Mutating a minibinder against a bacterial integrase

Target, the bacterial integrase protein Int (possibly a single domain of it): MQFLMIISHDDSFRPTESLIENIHAWIVGMEQKGIRVYGNPLQPASDAVTVRIRNGEENIATGPFSDSKEQMCGYELIECKDLDEAVRLASKHPMAEAATIEVRPVWAQLAK

Starting minibinder: MDKEKVIEVVKELERLYGEKYPEAAEAARQVIEHAEAGKLTAWEAWFLAYLALLMYVDEDSEEMRKGKELLRKVA

This is the structural model for those sequences.
């Protein structure tokens, strides 16, 4: 089953050298196990463009669609057995402590 | 963390990578561009530059050793 790890941080984010080393180790380890399918850091939320069509009218705005204090800074797509395993794997990702990770199951039958 | 110092370090990283590590060099250019545009905090720029070093530069290379030394100067 596939799961999207949605990684977000707020303005208090203060990464350490050990955080970055541990993120890299998690990436390498999860790729070697065939669990990490791919993932990337994202450009800042100020680079986002939000697109809505409402009653046939375009509503295109600079910035993220959410005004949350926590904005998405990266993602990981993982393949594992079930949600319990996905949550456990996310709990070992260093950004779980330094930031926030949402684990969202992917529809297996619709994603293919 | 001082954003101007981080930007200077990332520019030194870009020069260090040269043609040997083109993906790392491109990541450094993008970090510099966004940081100079006021789109990254110093912490975000430092994080992205360090991550790019780890992702693209050979672990046992002189560039890895020098790159870490440069990034540690602003920490």
């Amino acid at each position: 089953m596939q799961f999207l790890m949605i990684i977000s941080h707020d303005d208090s984010f203060r990464p350490t050298e050990s955080l970055i080393e541990n993120i890299h180790a998690w990436i390498v380890g999860m790729e070697q196990k065939g669990i990490r399918v791919y993932g990337n850091p994202l450009q800042p939320a100020s680079d986002a463009v939000t697109v809505r069509i409402r009653n046939g009218e375009e509503n295109i705005a600079t910035g993220p669609f959410s005004d949350s204090k926590e904005q998405m800074c990266g993602y990981e797509l993982i393949e594992c057995k079930d949600l319990d395993e996905a949550v456990r794997l996310a709990s070992k990702h260093p950004m779980a402590e330094a930031a926030t990770i949402e684990v969202r199951p992917v529809w297996a039958q619709l994603a293919k | 963390m001082d954003k101007e110092k981080v930007i200077e370090v990332v520019k030194e990283l870009e020069r260090l990578y040269g043609e040997k590590y083109p993906e790392a060099a491109e990541a450094a250019r993008q970090v510099i561009e966004h940081a100079e545009a006021g789109k990254l905090t110093a912490w975000e720029a430092w994080f992205l530059a360090y991550l790019a070093l780890l992702m693209y530069v050979d672990e046992d290379s002189e560039e890895m050793r020098k790159g870490k030394e440069l990034l540690r100067k602003v920490a």

All structures and outcomes here come from a predictive model rather than from measurement, and real binding may differ.

1. The first variant changed glutamate 44 to arginine, in the binder's third helix. The model judged it less likely to bind than the starting design, which remained the reference. Glu44 had rested against the target's His9 and hydrogen-bonded to it, whereas arginine reached the backbone of target Leu42 and Cys73. Those new hydrogen bonds apparently did not make up for leaving His9.

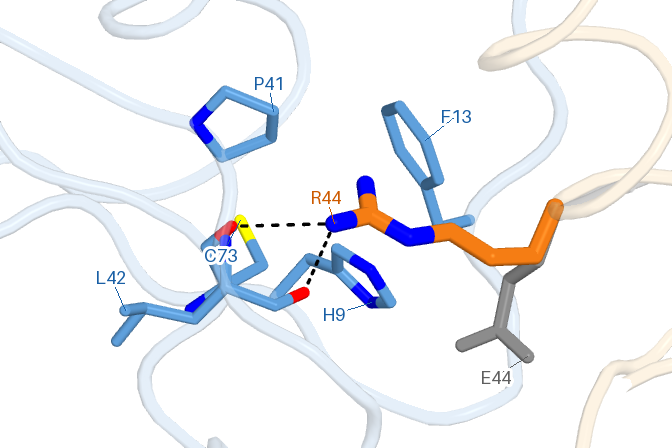
Glutamate 44 to arginine near target His9, Leu42 and Cys73, with the old side chain gray, the new one orange and target residues blue. Dashes in these pictures mark polar contacts in a single prediction; the description keeps to bonds found in a majority of the models.

2. Mutating leucine 48 to glutamate, in the third helix, and arginine 72 to histidine, in the fourth, made predicted binding less likely. Leu48 had lain against target Pro41, but glutamate only grazed Pro41 and Leu42. His72 hydrogen-bonded to target Glu17 in place of arginine's salt bridge, and binder Met55 lost target His24. Giving up a charge pair may have mattered, although neither mutation was tested alone.

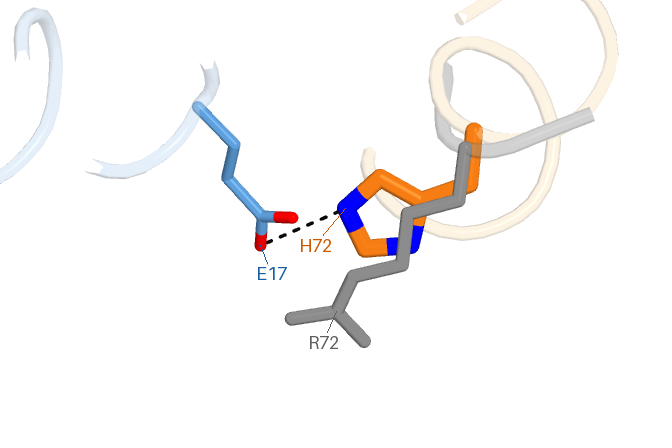
Arginine 72 to histidine beside target Glu17.

3. With histidine 34 to serine in the second helix and phenylalanine 47 to valine in the third, the binder was far less likely to bind, by the model. It could no longer be placed reliably on the target. His34 had contacted target Pro44 and Asp47, while Phe47 had covered a nonpolar patch of target Phe13, Pro15, Ile20 and Ile23. Both replacements were smaller, and either could have removed essential support.

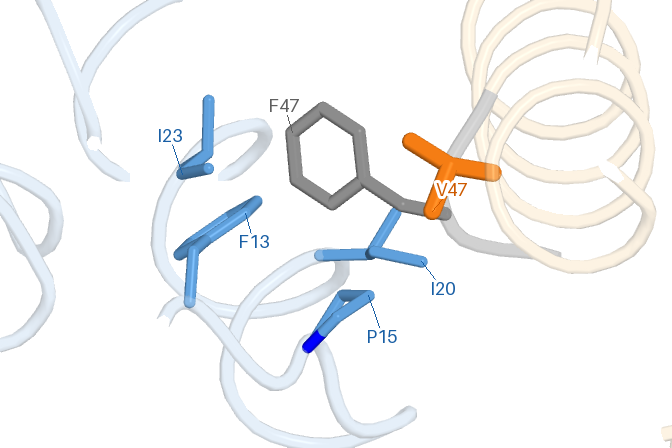
Phenylalanine 47 to valine with target Phe13, Pro15, Ile20 and Ile23.

4. Changing tryptophan 43 to tyrosine, in the third helix, left the modelled likelihood of binding about the same. Both rings lay against Arg14 and Pro15 in a target loop. Aromatic faces suit proline rings and arginine side chains, and the smaller ring seemed sufficient. The reference kept tryptophan.

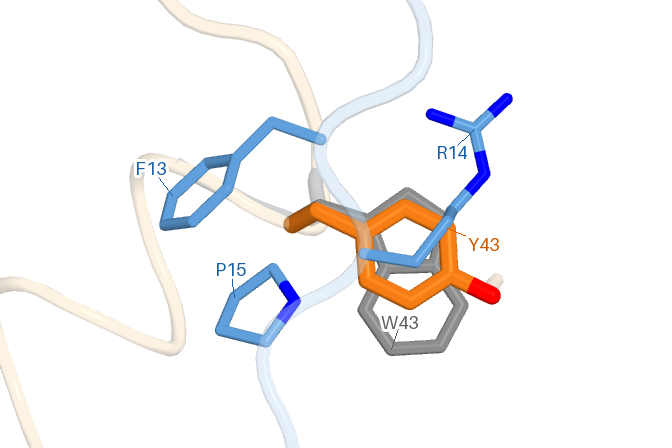
Tryptophan 43 to tyrosine beside target Phe13, Arg14 and Pro15.

5. Leucine 48 to histidine gave a variant that the model considered more likely to bind. Leucine had sat against target Pro41, whereas histidine merely brushed Pro41 and Leu42, so the contacts did not explain the gain. Close nonpolar packing was evidently dispensable here. This variant became the reference.

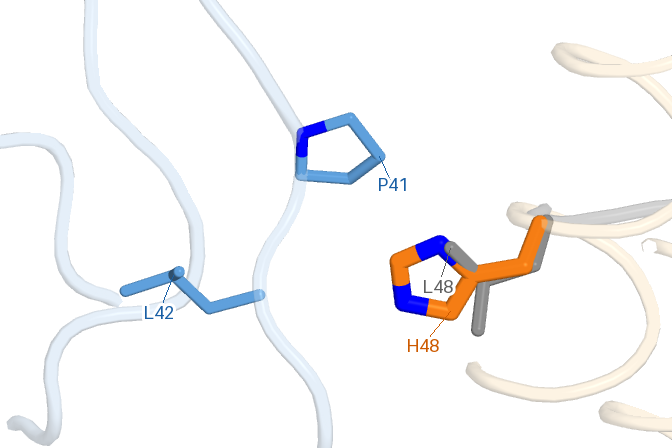
Leucine 48 to histidine near target Pro41 and Leu42.

6. Tryptophan 43 to tyrosine, now alongside binder His48, made binding about as likely as for the reference, by the model. Tyrosine again preserved the contacts with target Arg14 and Pro15, and the mutation was not carried forward.

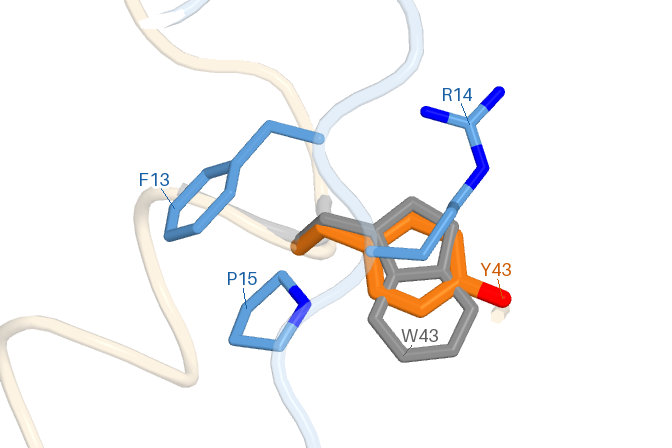
Tryptophan 43 to tyrosine with target Phe13, Arg14 and Pro15.

7. After the mutation of leucine 54 to glutamine, late in the third helix, the predicted likelihood of binding fell sharply. Leu54 had fitted against Ile20, Glu21 and His24 on a target helix, with a backbone hydrogen bond to His24. Glutamine still reached Ile20 and His24 but lost the Glu21 contact and that bond. Binder Leu51 picked up target Pro41, yet binder Tyr50 lost its hydrogen bond to target Glu21, and binder Met55 left target Ile27. A polar amide probably fitted this surface poorly and unsettled its neighbors.

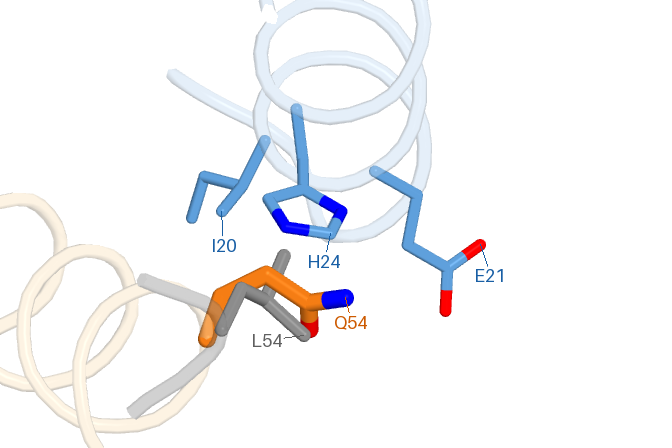
Leucine 54 to glutamine with target Ile20, Glu21 and His24.

8. The variant with tryptophan 43 to valine was far less likely to bind in the model. Valine reached target Pro15 but not Arg14, and binder Glu44 no longer lay against target His9. Unlike tyrosine, a short branched side chain seemed unable to span this part of the target loop.

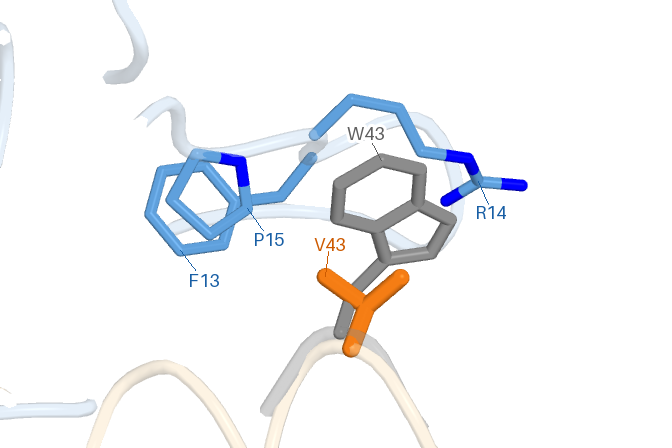
Tryptophan 43 to valine near target Phe13, Arg14 and Pro15.

9. Glutamate 44 to leucine, together with leucine 54 to valine, lowered the modelled chance of binding. Leu44 kept contact with target His9 and added Phe13. Val54 retained target His24, including the backbone hydrogen bond, but fell short of Ile20 and Glu21. Binder His34 also left target Pro44. The shorter reach at position 54 was a plausible cause, though the two mutations could not be separated.

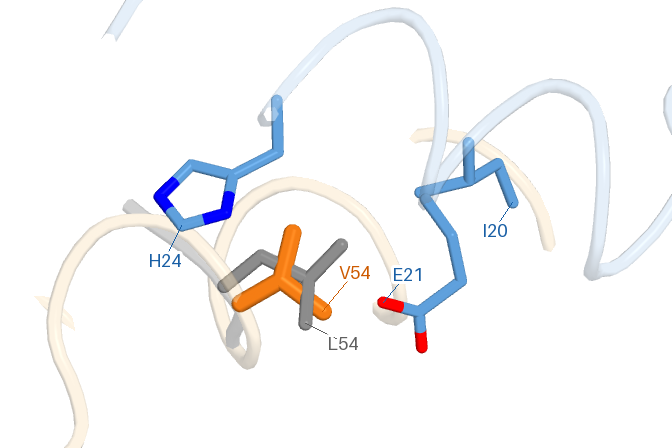
Leucine 54 to valine with target Ile20, Glu21 and His24.

10. By the model, tryptophan 43 to glycine left the binder less likely to bind. Without a side chain, the position lost target Arg14 and scarcely met Pro15, and binder Glu44 again lost its packing against target His9. This supported the value of a ring here. The penalty was milder than with valine, however, so size alone could not account for both results.

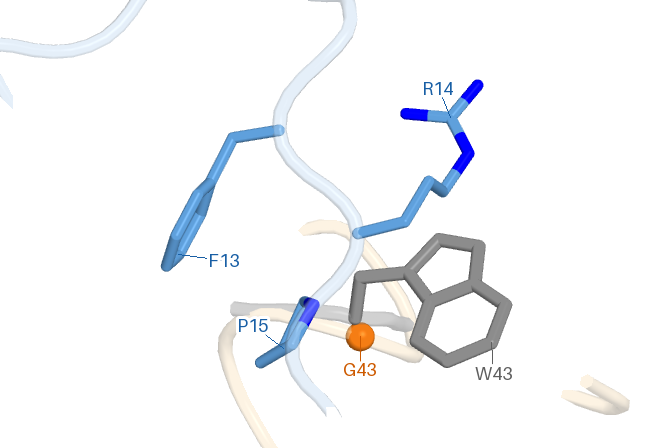
Tryptophan 43 to glycine near target Phe13, Arg14 and Pro15.

11. Phenylalanine 47 to arginine made binding far less likely in the prediction, and no trustworthy arrangement of the complex emerged. The phenyl ring had sat among target Phe13, Pro15, Ile20 and Ile23, where a charged group would probably be costly to bury. This single mutation showed that the position was sensitive in its own right.

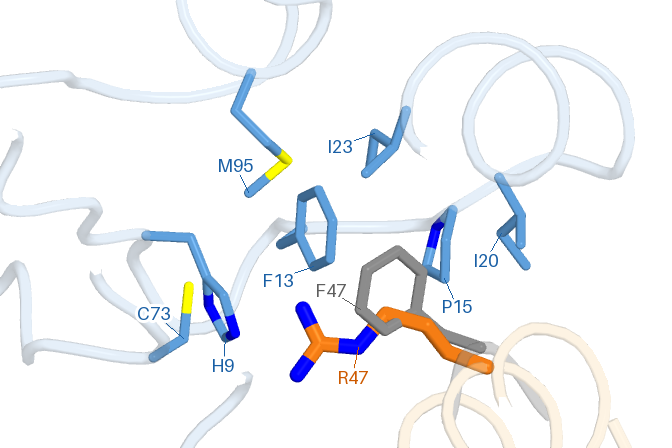
Phenylalanine 47 to arginine with target residues including Phe13, Pro15, Ile20 and Ile23.

12. When leucine 40 was changed to tryptophan, in the loop before the third helix, the model found the binder more likely to bind. Tryptophan lay against target Pro44, as leucine had. Nearby, binder Gln30 gained a hydrogen bond to target Gln43, and binder Lys39 settled against target Pro44 and Asp47, although binder His34 lost its hydrogen bond to Asp47. The broad ring may have helped seat this edge of the interface. The variant, carrying Trp40 and His48, became the reference.

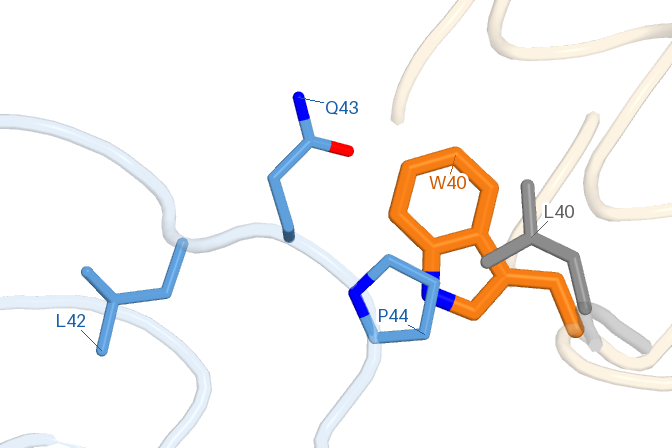
Leucine 40 to tryptophan beside target Leu42, Gln43 and Pro44.

13. On this new reference, tryptophan 43 to tyrosine made no appreciable difference to the predicted likelihood of binding. Either ring covered target Arg14 and Pro15, so the tolerance held in another background. Trp43 stayed.

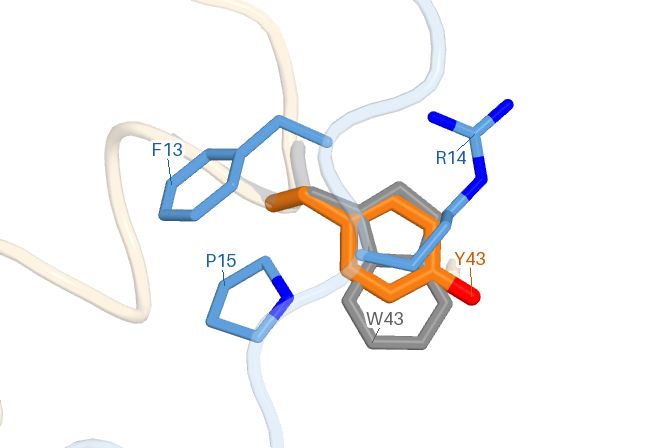
Tryptophan 43 to tyrosine next to target Phe13, Arg14 and Pro15.

14. Combining leucine 51 to lysine, in the third helix, with arginine 72 to asparagine produced a variant far less likely to bind, by the model. Its position on the target became uncertain. Leu51 had made nonpolar contact with target Ile20, and Arg72 had formed a salt bridge with target Glu17. The pair thus added charge at a hydrophobic site and removed it beside an acid, and either change could have been responsible.

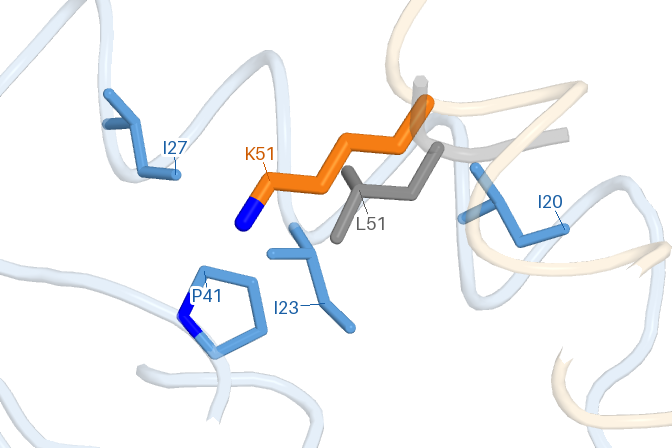
Leucine 51 to lysine with target Ile20, Ile23, Ile27 and Pro41.

15. Tryptophan 46 to tyrosine, in the third helix, and glutamate 59 to lysine, in the following loop, together raised the modelled likelihood of binding. Trp46 had touched target Pro15, Thr16, Glu17 and Ile20, while tyrosine kept only Ile20. Neither residue at position 59 had lasting contact with the target. The contacts therefore offered no explanation, and neither mutation could be credited alone. Both entered the reference.

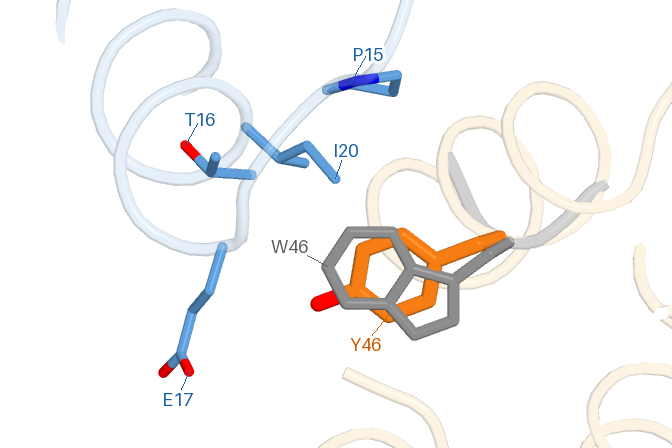
Tryptophan 46 to tyrosine near target Pro15, Thr16, Glu17 and Ile20.

16. The model rated a variant with tyrosine 50 to tryptophan and leucine 54 to glycine, both in the third helix, far less likely to bind. Tyr50 had hydrogen-bonded to target Glu17 and Glu21. Tryptophan lay against Glu17 and Ile20 but made neither bond, and Gly54 retained only a faint contact with target His24. Binder Tyr46 and Leu51 also left target Ile20, and binder Met55 left His24, while binder Phe47 gained target Met95. The grip on the target helix seemed to loosen broadly, through either mutation or both.

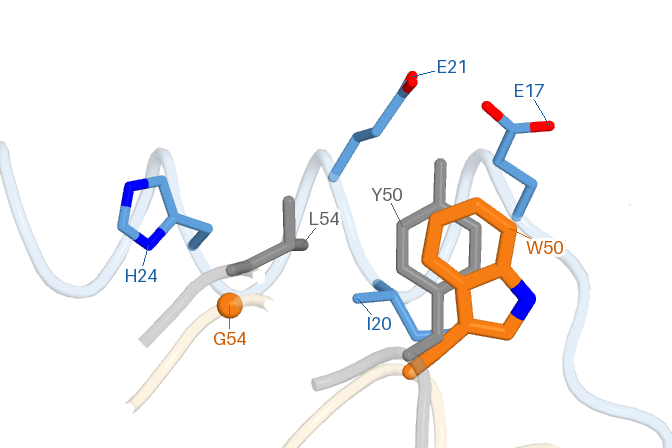
Tyrosine 50 to tryptophan and leucine 54 to glycine with target Glu17, Ile20, Glu21 and His24.

17. Lysine 39 to serine, in the loop before the third helix, made the binder less likely to bind, according to the model. Lysine had lain along target Pro44 and Asp47 and formed a salt bridge with Asp47, whereas serine offered only a hydrogen bond to it. Binder Trp40, Glu44 and His48 gained contacts nearby, but binder Gln30 and His34 lost their hydrogen bonds to target Gln43, and His34 left Pro44. Lysine's length and charge both probably helped, and it was retained.

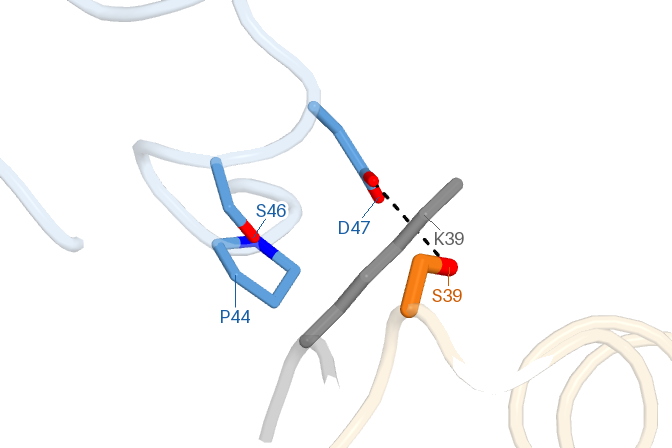
Lysine 39 to serine beside target Pro44, Ser46 and Asp47.

The best design overall was variant 15, carrying leucine 40 to tryptophan, tryptophan 46 to tyrosine, leucine 48 to histidine and glutamate 59 to lysine. By the model, it was far more likely to bind than the starting design, and its interface was predicted with confidence.

Final minibinder: MDKEKVIEVVKELERLYGEKYPEAAEAARQVIEHAEAGKWTAWEAYFHAYLALLMYVDKDSEEMRKGKELLRKVA

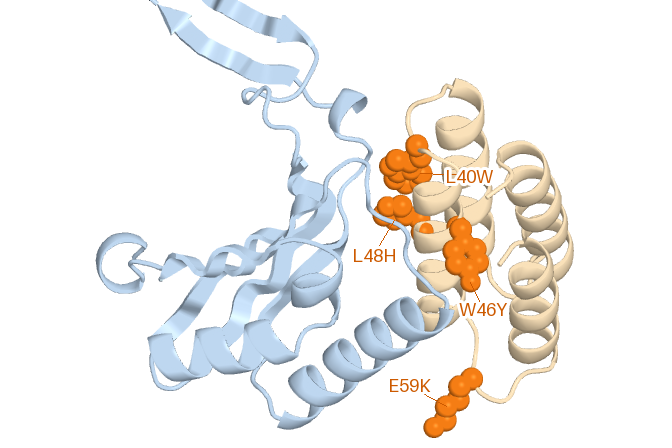
The final complex, with the target pale blue, the binder pale orange and side chains that differ from the start as orange spheres.

The predictions favored a binder whose third helix covered the target's nonpolar surface around Ile20. Binder Phe47 met target Phe13, Pro15, Ile20 and Ile23, supported by binder Leu51 and Leu54 along the target helix. Binder position 43 called for an aromatic ring against target Arg14 and Pro15, with tryptophan and tyrosine about equal. At binder position 40, tryptophan was preferred to leucine against target Pro44.

Around this core, the favored design supplied polar partners. Binder Lys39 paired with target Asp47, and binder Glu44 with target His9. Binder Tyr50, Lys68 and Arg72 engaged target Glu17 and Glu21, although their individual contributions were not isolated. Binder His48, and Tyr46 together with Lys59, were also favored, for reasons the contacts did not reveal.

The predictions argued against arginine at binder positions 44 and 47, glutamine at 54, valine or glycine at 43, and serine at 39. Less directly, the paired mutations cautioned against shrinking binder residues 47 and 54, putting a charge at 51, or giving up Tyr50 or Arg72 beside the target's glutamates.